# A nanobody against a DUF1573 domain

The binder covers a surface made largely of β-strands on a DUF1573 domain-containing protein from Bacteroidota. It is rich in threonines, with lysines and a tyrosine among them and loops alongside.

Target: MKIIMKQHFFIFTILGVSFFCNAQDGVGSKIVFDNTTFNFGVLERGSKAECEFSFINKSLSPVAIAKVKASCGCTAPTWSKEPVKPNGSGKIKVKYNTNITGSFVKTITIYTTLDNETITLTIHGEVKKKPK

Starting nanobody: QVQLQESGGGLVQAGGSLRLSCTTSGLTRGIHMISWFRQAPGEEREFVGAIDVKFGSLDYADSVKGRFTISRDNAKNTFYLQMNSLKTEDTAVYYCAAKYPSLVGYNNSEKYWGQGTQVTVSS

Folding the sequences together gives this model.
């Protein structure tokens, strides 16, 4: 009686494990950002414009941010060069120079130590002139 | 999914001009940015310029600003990179890429690339 019940339970367990063997999507990146776009909205000229992009290292190896390159000098990224452990988190800070008026879009390119995958972040906004 | 096809690459003398095309098809609704990148042998893929698809705002790398211009043909779902005053250091494979907004849960893995087109600038 006990042996028969163990055999049936074992059979169900094997079938369940086989179903979990299928790989799923999401393997396109080793570093995953919460958001890759930030909209500052409408800013006053001379105001402070800063944001952060947070990421998780989803790879099996430590990863470092080797270089961060903004499309223009009006955009100043900062980051820690220390490696981020698997499942660890990191941040990239971005400042925008709001003494330049008008609508803007700026691209920040991130280079990591893992591979040639190219990661981009984007900031948007509009800097208004002060009312007279 | 979106599909991207670059064309218009070739051989050109320094000081010359060339226009690249990026034709988009498939799932094109909701694309946030169309970007151009380039890669020379042994180098990292380098940002060249981008256009915000909704508002038409433009971004250029400092190295190409004033020489390269991005435009679009709304009727053909095609984006152009006009390259003027070409230099030998502009020699590379040029890629266009599409990026969706992060508001739909997309991340860096959601960027889509064309296969590239070779540009060679001879002295």
């Amino acid at each position: 009686m006990k042996i028969i019940m163990k055999q049936h339970f074992f059979i169900f367990t094997i079938l369940g494990v086989s179903f979990f063997c299928n790989a799923q999507d999401g393997v396109g990146s080793k570093i995953v950002f919460d958001n890759t776009t930030f909209n500052f909205g409408v800013l006053e000229r001379g105001s402070k414009a800063e944001c952060e992009f947070s990421f998780i290292n989803k790879s099996l190896s430590p990863v470092a941010i080797a270089k961060v390159k903004a499309s223009c000098g009006c955009t100043a990224p900062t980051w820690s060069k220390e490696p981020v452990k698997p499942n660890g988190s990191g941040k990239i800070k971005v400042k925008y120079n709001t003494n330049i008026t008008g609508s803007f879009v700026k691209t920040i390119t991130i280079y990591t130590t893992l591979d040639n995958e190219t990661i981009t972040l984007t900031i948007h906004g509009e800097v208004k002139k002060k009312p007279k | 999914q979106v599909q991207l096809q670059e064309s218009g690459g070739g051989l050109v003398q320094a000081g010359g001009s060339l226009r690249l095309s990026c034709t988009t098809s498939g799932l094109t609704r909701g694309i946030h940015m169309i970007s151009w990148f380039r890669q020379a042998p042994g180098e990292e893929r380098e940002f060249v310029g981008a256009i915000d698809v909704k508002f038409g705002s433009l971004d250029y790398a400092d190295s190409v600003k004033g020489r390269f211009t991005i435009s679009r043909d709304n009727a053909k779902n095609t984006f152009y990179l006009q390259m003027n005053s070409l230099k030998t250091e502009d020699t590379a494979v040029y890629y266009c890429a599409a990026k969706y907004p992060s508001l739909v849960g997309y991340n860096n893995s959601e960027k889509y690339w064309g296969q590239g087109t070779q540009v060679t600038v001879s002295s």

Numbering is sequential along each chain, not an antibody scheme. All structures and effects here come from computation, not experiment.

The binder's framework does much of the contacting. Its E44 and E46 form salt bridges with target K67 and K69, its F37 rests on target T118 and T120, and its F47 on target S71 and T107. CDR2 and CDR3 supply further contacts. Each trial modifies the parent, the best design so far.

## Trial 1: A50N + D59K

The binder bearing A50N + D59K is predicted to engage the target far less tightly than the parent, with no reliable pose. In CDR2, A50 only grazes target T107, but D59 hydrogen-bonds to target S71 and T107 and pairs with K106. Reversing its charge beside that lysine is the likelier culprit.

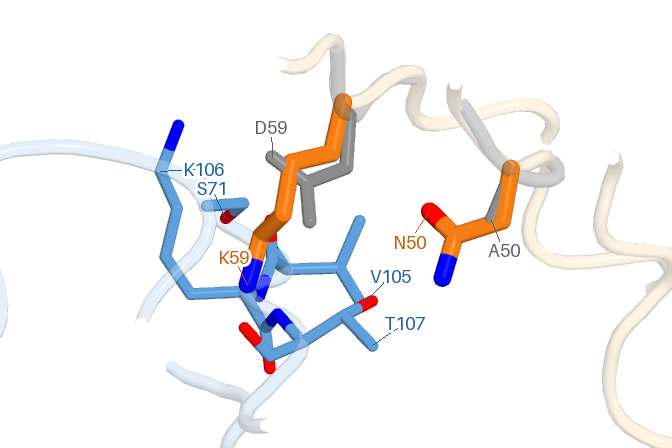
D59K and A50N near target S71, K106 and T107, with old side chains gray, new ones orange and target residues blue. These views use one predicted model apiece and draw its polar contacts as dashes; the text goes by what most predictions agree on, which may be fewer bonds.

## Trial 2: K99S + S102Y

Given K99S + S102Y, the variant is expected to fall far short of the parent. In CDR3, K99 hydrogen-bonds to target T122 and the backbone of T36 and T120, while S102 lies against target N35. Serine probably lacks lysine's reach and tyrosine may crowd, but no dependable pose emerges to check.

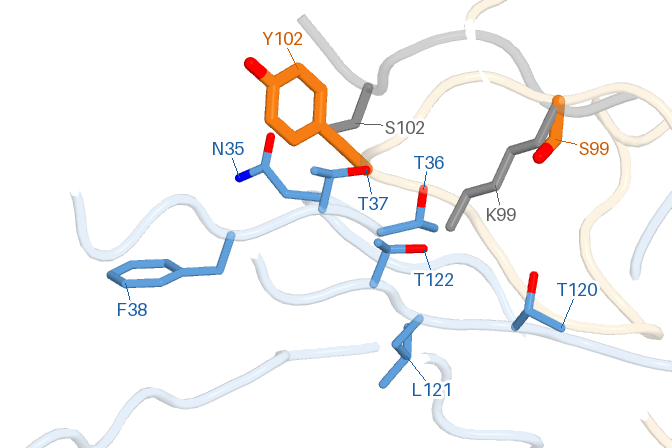
S102Y and K99S near target N35, T36, T120 and T122.

## Trial 3: D52N + N107F

Predicted binding of the D52N + N107F variant is severely impaired. D52 in CDR2 just brushes target H124, and N107 in CDR3 brushes target V32. Such light contacts do not explain why the variant has no convincing pose.

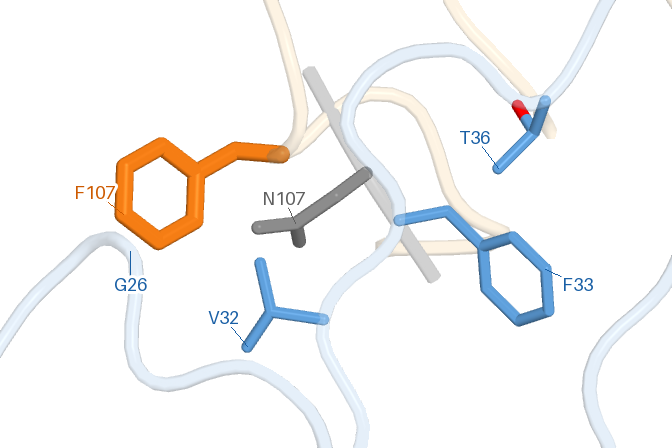
N107F near target V32, F33 and T36.

## Trial 4: D59N + N108V

With D59N + N108V, the modelled binder holds much less tightly and cannot be placed reliably. Asparagine keeps D59's shape but lacks the charge that complements target K106. Valine cannot make the side-chain hydrogen bond from CDR3's N108 to the backbone of target I31. Either could matter.

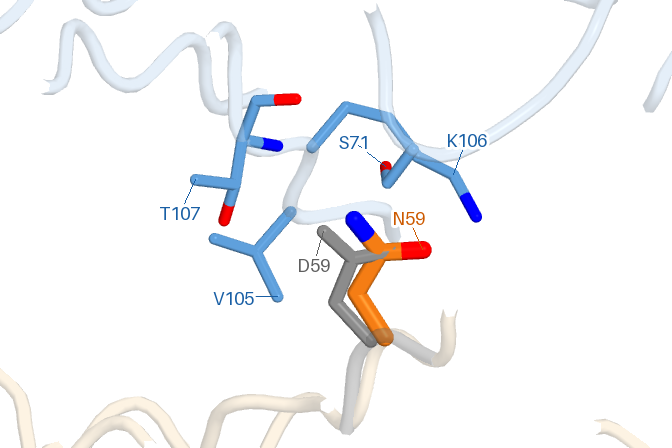
D59N near target S71, K106 and T107.

## Trial 5: D52P + S109D

D52P + S109D is expected to bind far worse than the parent, and its pose is uncertain. Binder D52 and CDR3's S109 only skim target H124 and E117, respectively. Proline might distort CDR2, though this pairing cannot assign blame.

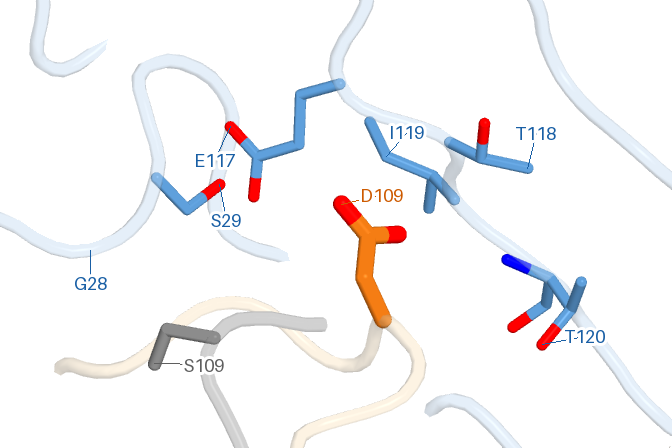
S109D near target S29, E117 and T118.

## Trial 6: D52Y + S109L

D52Y + S109L sharply impairs predicted binding, again without a credible pose. Both replacements put bulky, more hydrophobic side chains at the rim. They may not fit, but the parent's faint contacts there settle nothing.

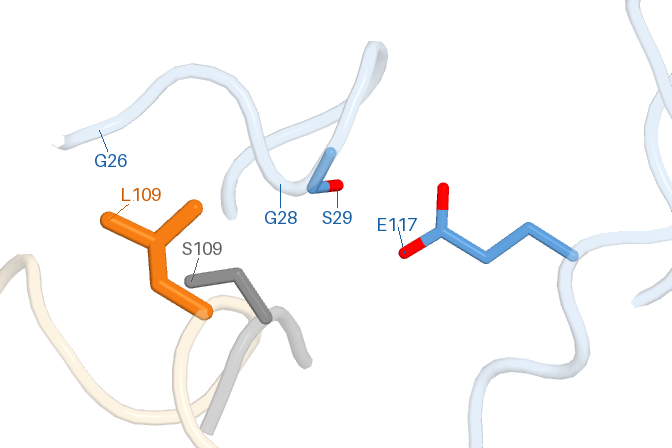
S109L near target G28, S29 and E117.

## Trial 7: D52G + D59N

The binder carrying D52G + D59N is computed to engage far more weakly, with no settled pose. CDR2 gives up both carboxylates, including the partner of target K106, and glycine may also loosen the loop.

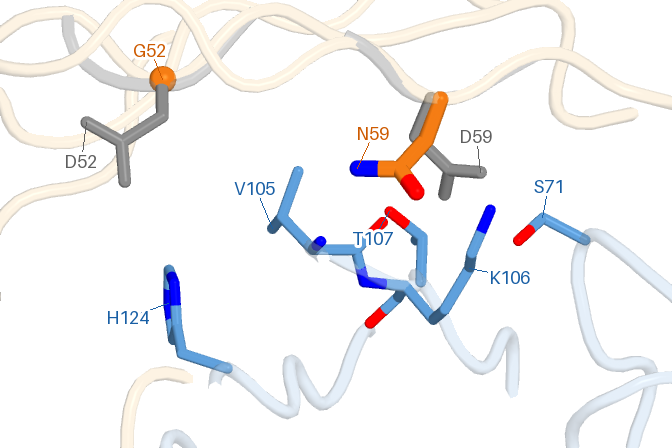
D59N and D52G near target K106, T107 and H124.

## Trial 8: N107V + N108I

Given N107V + N108I, the variant should fall short of the parent in predicted binding. Neither new side chain keeps a steady contact, whereas binder N107 grazed target V32, and N108 bonded to target I31 and lay against I119. Branched hydrophobic residues seem to find no foothold here.

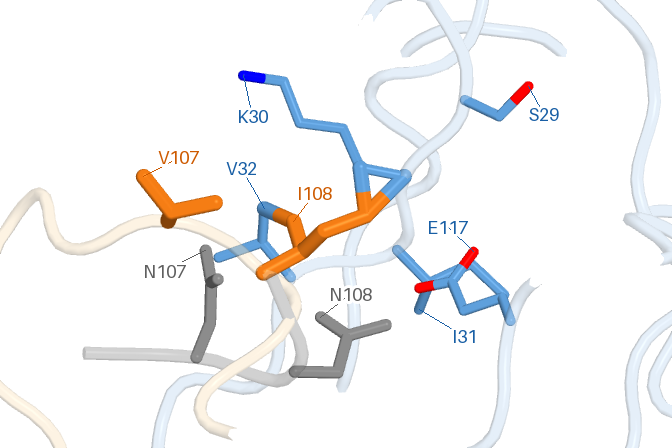
N108I and N107V near target I31 and V32.

## Trial 9: D59N + S102A

Modelled binding of D59N + S102A is greatly impaired, and no trustworthy pose remains. Binder S102, beside target N35, loses only a hydroxyl. D59N has now fared badly with three different partners, which suggests its missing charge matters.

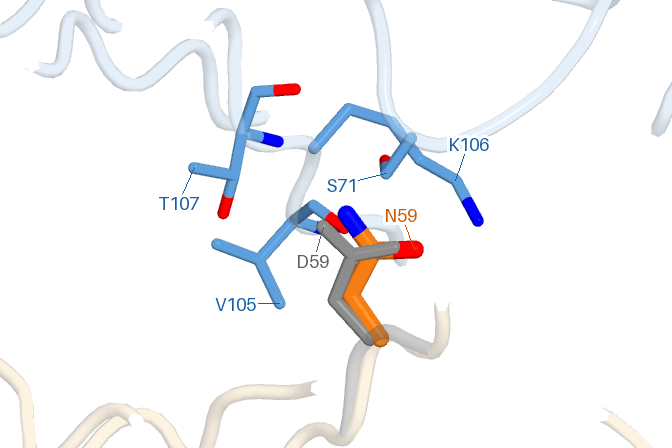
D59N beside target S71, V105, K106 and T107.

## Trial 10: D52S + N107M

D52S + N107M is predicted to engage much less tightly than the parent, with no reliable placement. The slight original contacts, with target H124 and V32, offer no explanation. Every pair replacing binder D52 has suffered, so it may help shape CDR2.

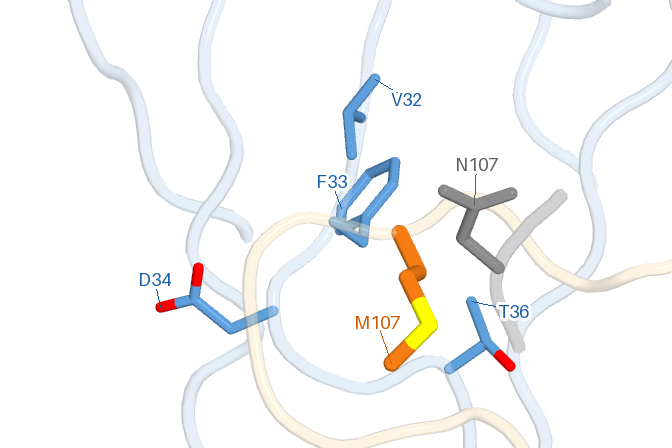
N107M near target V32, F33 and D34.

## Trial 11: H32Q + S109D

Given H32Q + S109D, the variant is expected to surpass the parent, and it becomes the new parent. In CDR1, Q32 grazes target T37 and H124 as histidine did. Binder D109 now lies against target T36 and hydrogen-bonds to it, a natural role for a carboxylate beside threonine.

Binder Y106 also gains a backbone-to-backbone hydrogen bond with target F33 and settles against F55 and I56, suggesting a better-seated CDR3. Neither replacement earns sole credit, but the result points to D52P as trial 5's problem.

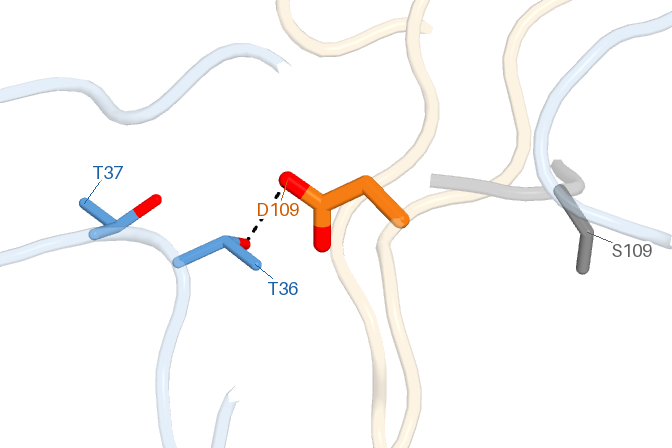
S109D near target T36 and T37.

## Trial 12: G105Q + E110Y

Predicted binding of G105Q + E110Y is heavily impaired. In CDR3, Q105 brushes target V32 where glycine brushed D34, and Y110 meets target T120 where glutamate had no steady contact. The pose shifts: binder K99 gains a hydrogen bond to target T37, but Y106 loses its backbone bond to target F33 and its packing against F33 and F55. Those losses seem to outweigh the gains.

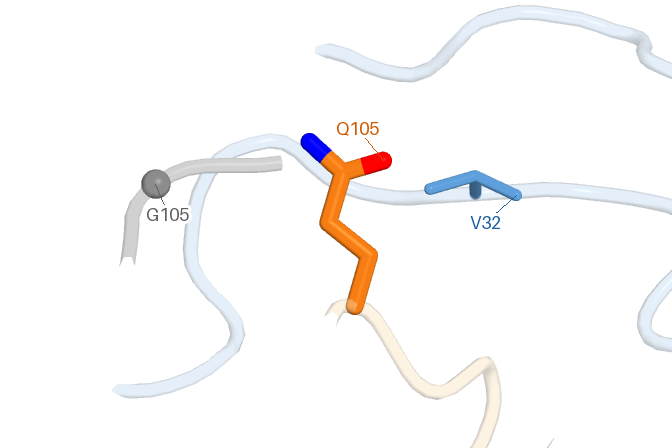
G105Q near target V32.

## Trial 13: D59G + G105R

The binder bearing D59G + G105R is modelled as engaging far less tightly, with no dependable pose. Glycine removes the side chain that bonds to target S71, K106 and T107. Arginine could pair with nearby target D34, but any such benefit fails to compensate.

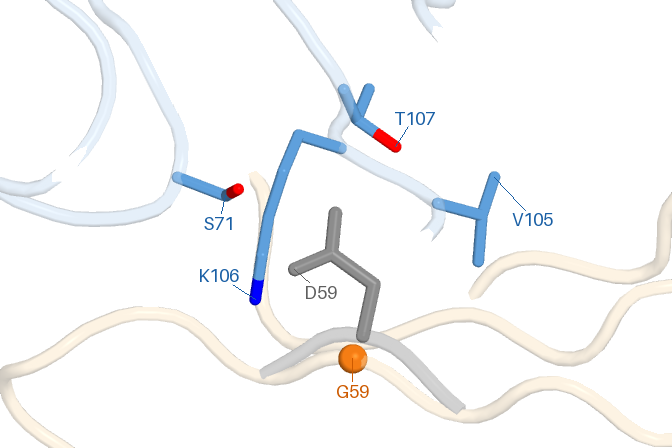
D59G near target S71, K106 and T107.

## Trial 14: L58G + K99I

L58G + K99I is expected to fall well short of the parent, and it binds in a different modelled pose. CDR2 position 58 skims target V105 either way. Binder I99 leans on target T37 but cannot make lysine's hydrogen bonds to T122 and the T120 backbone, which may help set the orientation.

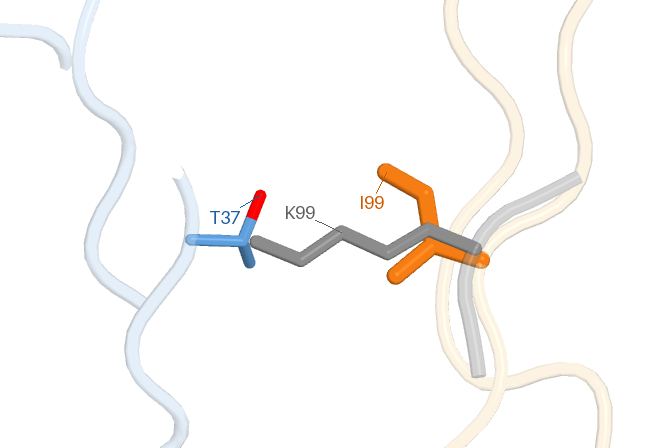
K99I near target T37.

## Trial 15: G105P + N108S

Predicted binding of G105P + N108S is improved, and both replacements carry forward. Binder P105 sits against target D34, which glycine scarcely reached, and may stiffen CDR3 just before Y106. Binder S108 only grazes target V32, giving up asparagine's hydrogen bonds to the I31 and F33 backbone.

The bonds from binder K99 to target T122 and from binder N107's backbone to target F33 also go. A better loop shape might offset these losses, though neither replacement is tested alone.

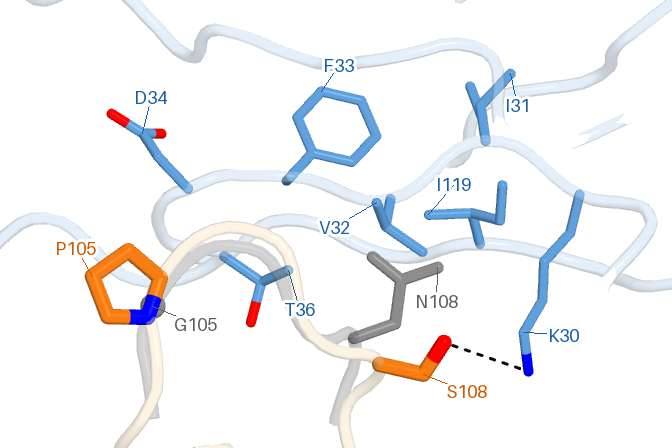
N108S and G105P near target I31, V32, F33 and D34.

## Trial 16: Q32I + P105R

With Q32I + P105R, the binder is predicted to engage far less tightly than the parent. Binder Q32 hydrogen-bonds to target T37 in this parent, and P105 rests on target D34; neither successor holds a steady contact. Binder Y106 also loses its backbone bond to target F33 and its packing against V32 and S54, consistent with proline supporting the loop.

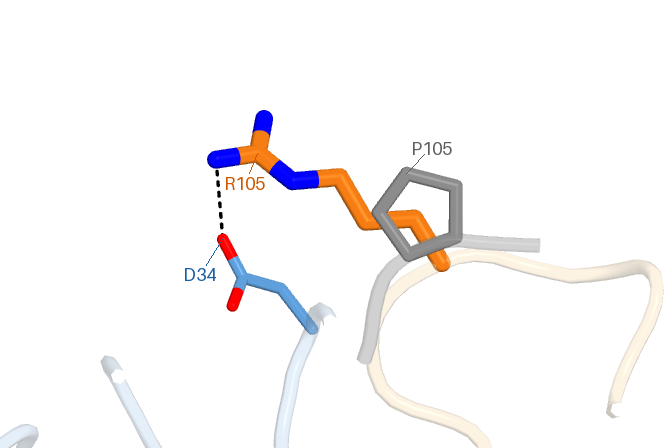
P105R near target D34.

## Trial 17: M33A + Y106E

Given M33A + Y106E, expected binding falls far below the parent's, with no convincing pose. M33 in CDR1 has no steady target contact. Binder Y106, however, spreads across target V32, F33, D34, S54, F55 and I56, with backbone bonds to F33 and K58. Glutamate probably cannot replace that ring, especially beside acidic D34, although M33A could also disturb the binder's fold.

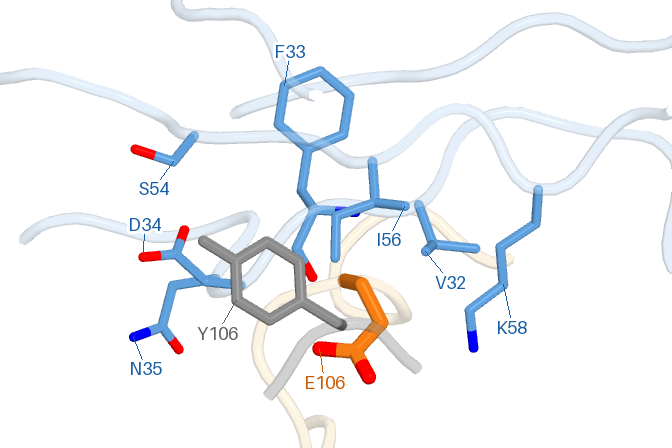
Y106E near target V32, F33, D34, I56 and K58.

## What this target wants

The best design carries H32Q + G105P + N108S + S109D. It is predicted to bind far better than the starting nanobody, with a confidently modelled interface.

Final nanobody: QVQLQESGGGLVQAGGSLRLSCTTSGLTRGIQMISWFRQAPGEEREFVGAIDVKFGSLDYADSVKGRFTISRDNAKNTFYLQMNSLKTEDTAVYYCAAKYPSLVPYNSDEKYWGQGTQVTVSS

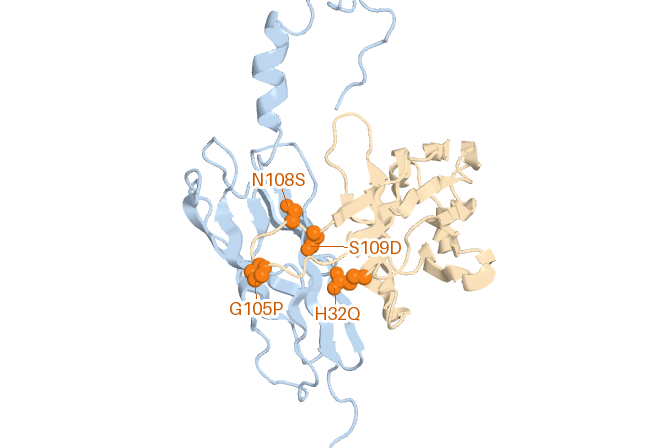
The final complex, with the target pale blue, the binder pale orange and changed side chains as orange spheres.

The predictions favor a binder with aspartate at 59 facing target S71, K106 and T107, lysine at 99 reaching the target's T120 backbone, and tyrosine at 106 covering the patch around target F33 and F55. They also favor proline at 105, a small serine at 108, and hydrogen-bonding Q32 and D109 against target T37 and T36. The binder's aromatic F37 and F47 and acidic E44 and E46 remain in the interface, though untested.

They argue against removing D59's charge, replacing D52 or K99, putting long side chains at 105, or making 107 and 108 hydrophobic. Because every replacement comes paired, these single-position preferences remain inferences.